Target, 7,8-dihydroneopterin aldolase from Candidatus Peregrinibacteria: MSDIICIQGLEVQTRIGVPDEERKATQRVLVTVQMHTDTKQAGESDAIADSIDYDLVAAMIAEEATKERKTLERFAEDIASRILAEFAPTSVSVSIQKFIVPNTQAVSVSIVRP

Starting minibinder: GPSDEEVREEILRALEAGDLDRAREINRRYRALGYFVLKFPEGKYPPEEVRRIMLNQARKRLEQLRARRAAQ

Backbone model:
Amino acid sequence: MSDIICIQGLEVQTRIGVPDEERKATQRVLVTVQMHTDTKQAGESDAIADSIDYDLVAAMIAEEATKERKTLERFAEDIASRILAEFAPTSVSVSIQKFIVPNTQAVSVSIVRP
Amino acid sequence: GPSDEEVREEILRALEAGDLDRAREINRRYRALGYFVLKFPEGKYPPEEVRRIMLNQARKRLEQLRARRAAQ
Repeated sequence: MSDIICIQGLEVQTRIGVPDEERKATQRVLVTVQMHTDTKQAGESDAIADSIDYDLVAAMIAEEATKERKTLERFAEDIASRILAEFAPTSVSVSIQKFIVPNTQAVSVSIVRP
Repeated sequence: GPSDEEVREEILRALEAGDLDRAREINRRYRALGYFVLKFPEGKYPPEEVRRIMLNQARKRLEQLRARRAAQ
């Protein structure tokens, strides 16, 4: 199955970083989520019950962002695990960008789960 | 404690019985215990639509969990 519902570049403020000093304040990160799921039925029925409500997914990500973490990998794992459990796509990819490294546009972690 | 599959089965039974309030209560209890359970769209849709959304998601997730167990 190749259909995707995507949340691209969701901006959240979160306390994240391995050094303790980096976690003293929130920093801006961008979260991109691709949920692999069959969209044909929703396209035929025009019913939200046959799709995934991406507003609720975005709200869940914002809720997760209130927790403090050391690594982008931990944040990505938590997002992926909750999306799989709460919204049941076939698979999910999660990409997180942060903007802390000088002279880069971003550093990022990307995962696919299962 | 119950497995993710067992938690989903309990919630699904309530949804299939038409008891949306009980399904919410069970879901809230397991979320408080640290389970990743369903996300009820509170205040967003009429109750009939909420029930349909939750039934579809619970059934799909349960099917996925059972398929993974059978492949082990």

All structures, and the effect of every substitution, were inferred from computational predictions rather than measured.

## Variant 1: R31H+R61Q

Binder R31, in helix 2, formed a salt bridge with target E86 near target R82, while R61, in helix 3, lay against target L84 and A85 and hydrogen-bonded to the L84 backbone. Replacing both was computed to be strongly unfavorable. The binder could not be placed reliably, suggesting that at least one arginine helped anchor it.

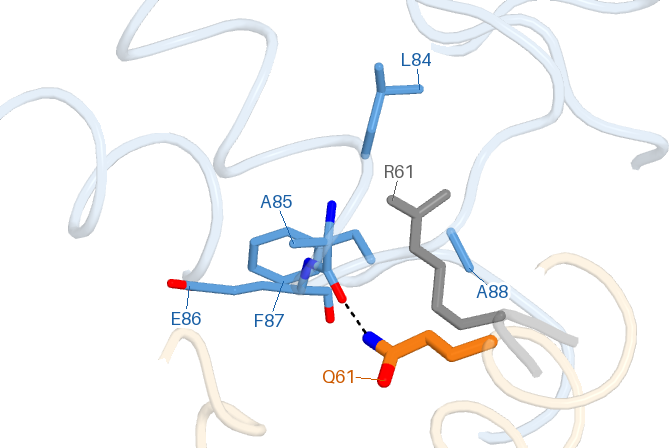
R61Q beside target L84 to A88, with the old side chain gray, the new one orange and target residues blue. Only one of the repeated predictions is pictured each time, with dashes for its possible hydrogen bonds; some don't hold up in repeat predictions, and the text doesn't count them.

## Variant 2: K44M+R68I

Binder loop residue K44 paired with target D53 and D55; R68, in helix 3, only grazed target P114. The computed effect was unfavorable. No dependable binding arrangement emerged, possibly because neutral methionine could not complement the aspartates.

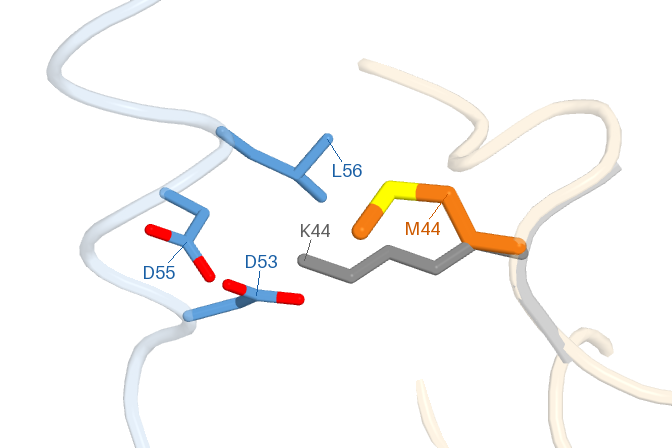
K44M beside target D53, D55 and L56.

## Variant 3: R8K+Q64M

Both binder residues hydrogen-bonded to the target backbone, R8 (helix 1) at A85 and Q64 (helix 3) at A88 and P89. This pair was computed to be unfavorable. K8 scarcely reached A85, M64 rested on target P89 and T90, and binder R31 lost its salt bridge. Methionine's inability to donate hydrogen bonds may have contributed.

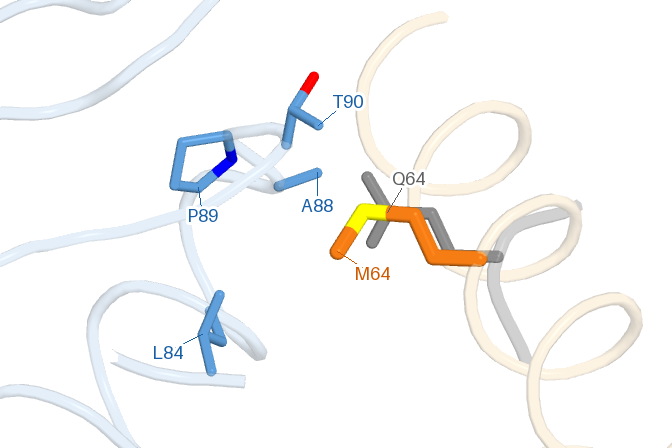
Q64M beside target A88, P89 and T90.

## Variant 4: F36E+R61V

Binder loop residue F36 covered target S81 and R82, and R61 bonded to the target L84 backbone. The prediction for this variant was unfavorable. E36 hydrogen-bonded to S81, V61 contacted target A85 and E86, and binder K39 paired with target E63. These gains apparently did not offset the losses, including backbone bonds to target L84 and A88.

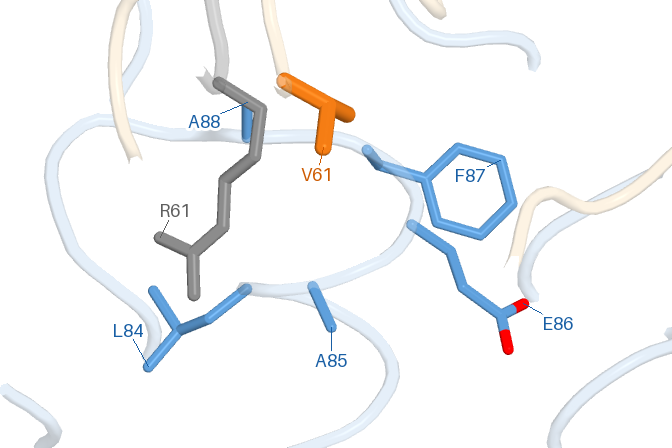
R61V beside target L84, A85 and E86.

## Variant 5: R31Y+R61L

Uncharged residues replaced the binder arginines that engaged target E86 and L84. Together they were computed to be unfavorable. The binder's placement was uncertain, so no new contacts could explain the result.

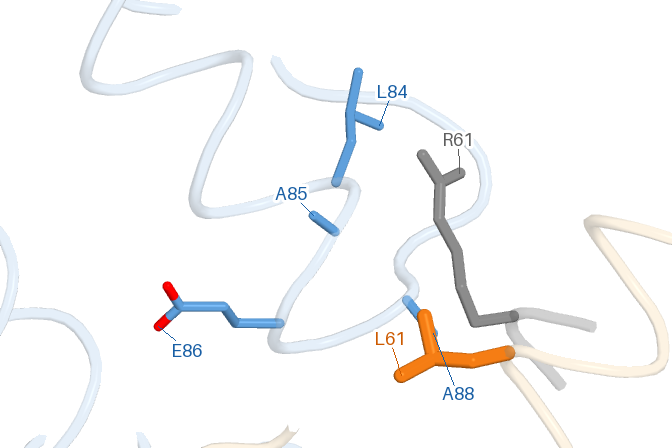
R61L beside target L84, A85 and E86.

## Variant 6: Y45K+R61S

Binder loop residue Y45 lay on target I48 and hydrogen-bonded to target D53, while R61 held target L84 and A85. The computed outcome was strongly unfavorable. No reliable complex was obtained, perhaps because two separate patches were disturbed at once.

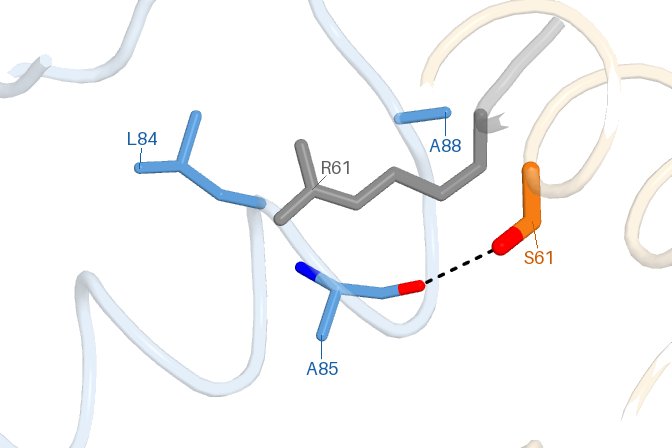
R61S beside target L84, A85 and A88.

## Variant 7: R61Q

Binder R61, which bonded to the target L84 backbone, was changed alone. Glutamine was computed to be unfavorable. It kept only contact with target A85, and binder R8, F36 and K39 also lost interactions. Arginine's reach therefore seemed to help seat the wider interface.

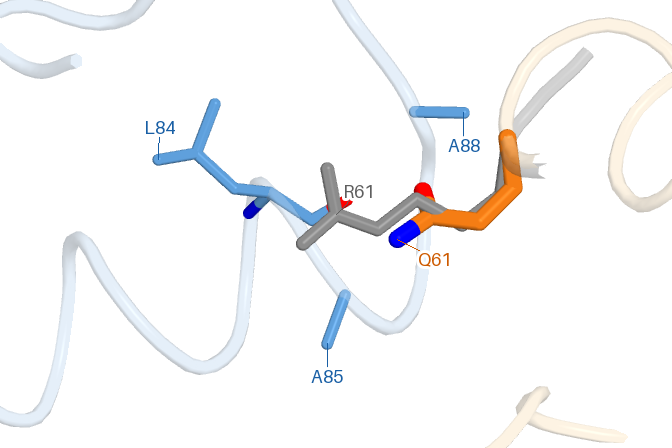
R61Q beside target L84, A85 and A88.

## Variant 8: K60R

Binder K60, in helix 3, lightly brushed target T37 and A88. Arginine made no appreciable computed difference and was not retained. It hydrogen-bonded to the target backbone at F87 and A88, but binder R61 lost its packing on target A85, possibly cancelling the gain.

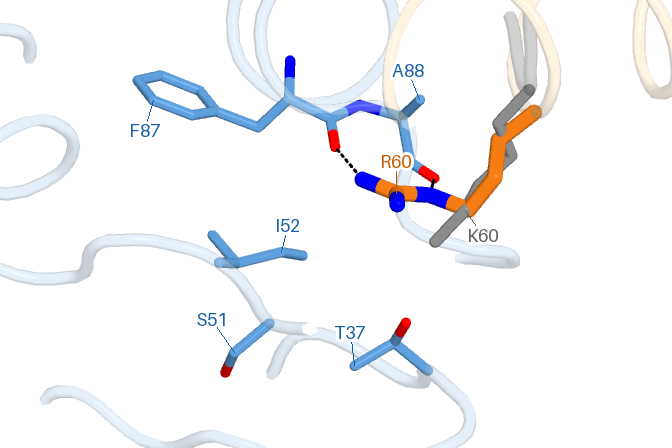
K60R beside target T37, F87 and A88.

## Variant 9: E49I

Binder E49, in helix 3, rested against target I48. The substitution was computed to be about neutral and was set aside. Neither I49 nor binder I53 packed closely on I48 afterward, so added hydrophobicity apparently brought no better fit.

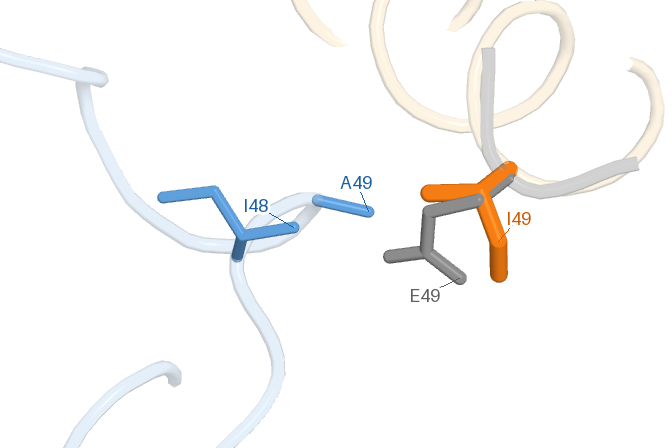
E49I beside target I48 and A49.

## Variant 10: R8F

Binder R8 donated a hydrogen bond to the target A85 backbone. Phenylalanine left the prediction essentially unchanged, and the starting sequence remained the working design. The ring lay on A85 and binder Q57 gained contact with target F87, suggesting that packing could replace this bond.

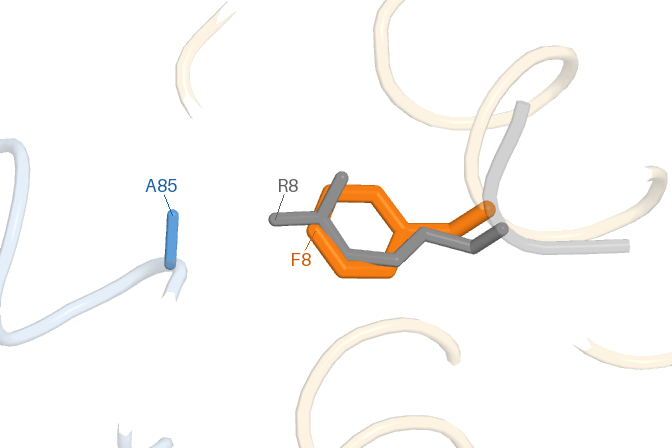
R8F beside target A85.

## Variant 11: F36H

Binder F36 sat against target S81 and R82. Histidine was computed to be favorable and entered the working design. It packed only on R82, so the contacts did not explain the gain.

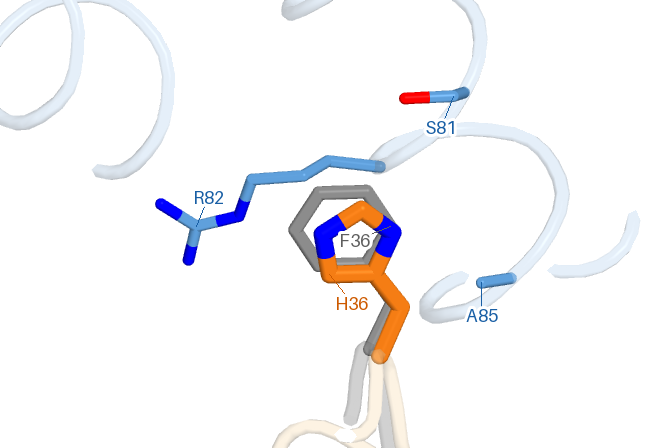
F36H beside target S81, R82 and A85.

## Variant 12: L38P+Q57N

Binder loop residue L38 skimmed target A85 and E86, while Q57, in helix 3, loosely approached target S51 and E86 to A88. The pair was computed to be strongly favorable, and both were carried forward. P38 packed against E86 and N57 hydrogen-bonded to its backbone. Binder Q64 gained packing on target A88, while K39 and R61 lost theirs on target F87 and L84, respectively. Proline may have stiffened the loop and the shorter amide may have fitted better, but neither was tested alone.

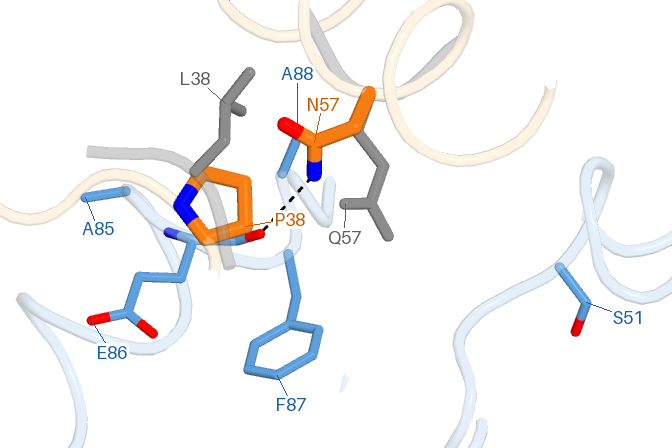
L38P+Q57N beside target S51 and A85 to A88.

## Variant 13: R31Y+H36Y

Binder R31 paired with target E86, and H36 leaned on target R82. Introducing two tyrosines was computed to be unfavorable. Both made only marginal contact, while binder Y35 engaged target K67, R82 and E86. This suggested a local rearrangement that did not repay the lost interactions.

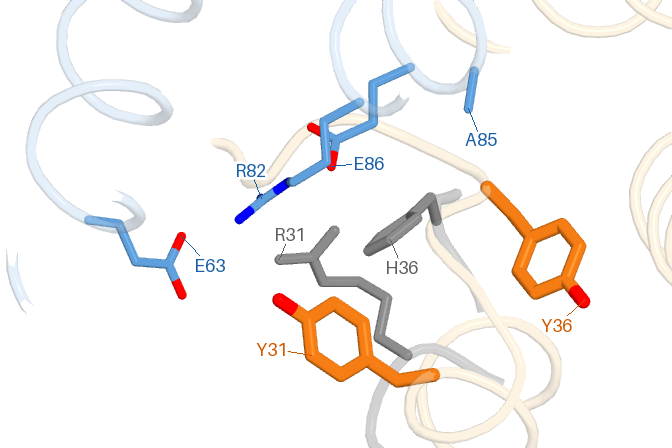
R31Y+H36Y beside target E63, R82, A85 and E86.

## Variant 14: R8E+R61A

In the working design, R8 bonded to the target A85 backbone and R61 lay across target A85 and A88. A strongly unfavorable effect was computed. Both replacements hardly reached the target, and binder N57 lost its backbone bond. Earlier single substitutions pointed toward the loss of R61, although a negative charge at position 8 may also have mattered.

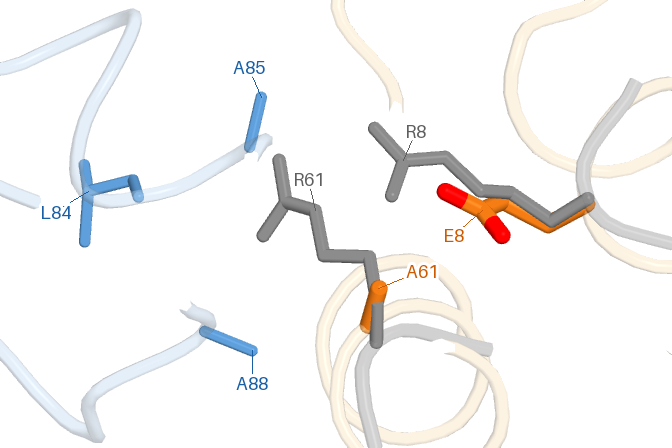
R8E+R61A beside target L84, A85 and A88.

## Variant 15: K39H+R52Y

Binder loop residue K39 now formed a salt bridge with target E63, whereas R52, in helix 3, only grazed target A49. The variant was computed to be unfavorable. Y52 stayed peripheral, while H39 contacted target L56, E86 and F87 and made a main-chain hydrogen bond with E86. Losing the salt bridges of binder K39 and R31, along with P38 packing, probably outweighed these additions.

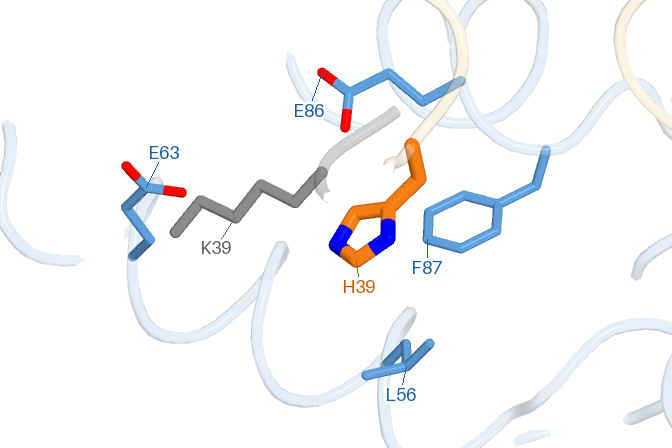
K39H beside target L56, E63, E86 and F87.

## Variant 16: H36W+R52Y

Binder H36 rested on target R82, with R52 at the fringe of target A49. The computed result was unfavorable. Tryptophan spread across target S81, R82 and A85, and Y52 remained marginal. The contacts did not reveal which substitution was responsible.

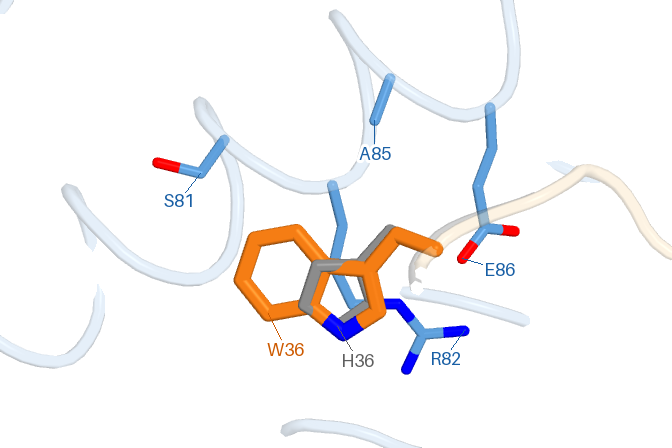
H36W beside target S81, R82 and A85.

## Variant 17: R52Y+Q64Y

Binder R52 made little contact, but Q64 hydrogen-bonded to the target backbone at A88 and P89. These tyrosines were computed to be strongly unfavorable. Y52 still only brushed target A49, and Y64 lay against target P114 without either bond. Loss of the amide was the likelier cause, although R52Y was never isolated.

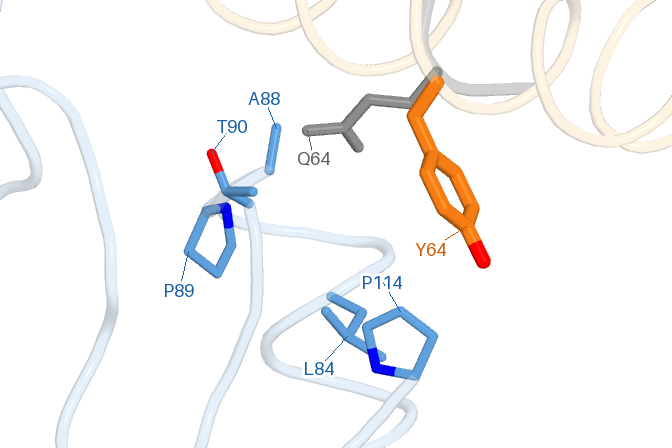
Q64Y beside target A88, P89 and P114.

## Variant 18: H36R

Binder H36, which contacted target R82, became arginine. The computed effect was negligible, so histidine stayed. R36 kept that contact and hydrogen-bonded to target S81, a gain perhaps offset by bringing two positive side chains together.

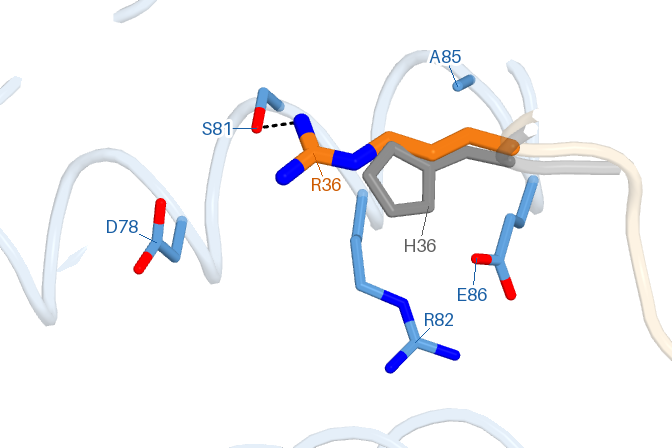
H36R beside target D78, S81 and R82.

## Variant 19: H36Y+Q64N

Binder H36 touched target R82, and Q64 bonded to the target backbone at A88 and P89. This combination was computed to be favorable and was adopted. Y36 covered target S81 and R82, and N64 preserved the backbone bonds. Binder R61 and R68 gained packing on target L84 and P114, respectively, while R31 lost both its salt bridge and its proximity to R82. The shorter amide may have drawn helix 3 closer, though neither substitution could be credited alone.

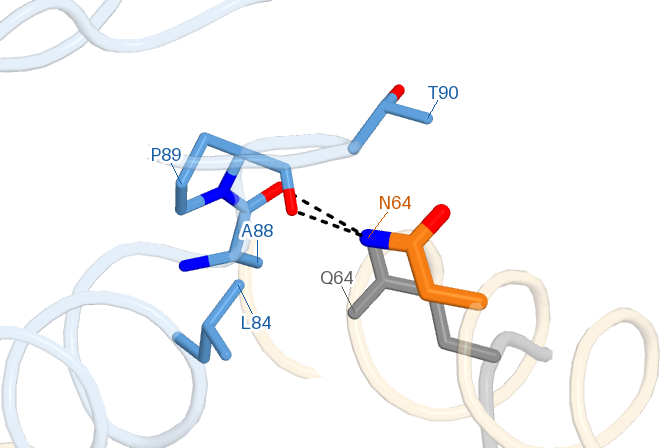
Q64N beside target L84, A88 and P89.

## Final design

Variant 19 was the best overall, carrying F36Y+L38P+Q57N+Q64N. It was computed to be far more favorable than the start, with a confidently predicted interface.

Final sequence: GPSDEEVREEILRALEAGDLDRAREINRRYRALGYYVPKFPEGKYPPEEVRRIMLNNARKRLENLRARRAAQ

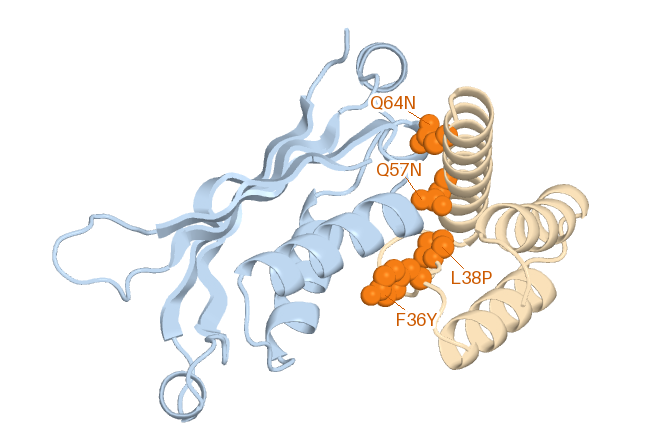
The final complex, with the target pale blue, the binder pale orange and side chains that differ from the start as orange spheres.

## What the predictions favored

The predictions favored hydrogen-bond donors of suitable length along the target backbone from L84 to P89: arginine at binder position 61 and short amides at 57 and 64. In the binder loop, they favored proline at 38 against target E86 and a polar ring at 36 against target R82, although arginine matched histidine and tyrosine appeared in both favorable and unfavorable pairs.

The best design also kept lysines at 39 and 44 opposite target E63, D53 and D55. Binder Y45, E49, I53 and N56 supplied packing and hydrogen bonds around target I48 to D53, though their individual importance was largely untested.

Changes to avoid, on these predictions, were replacing binder R61 and, less certainly, removing the amide at 64 or either loop lysine. Extra bulk or additional contacts did not reliably improve predicted binding.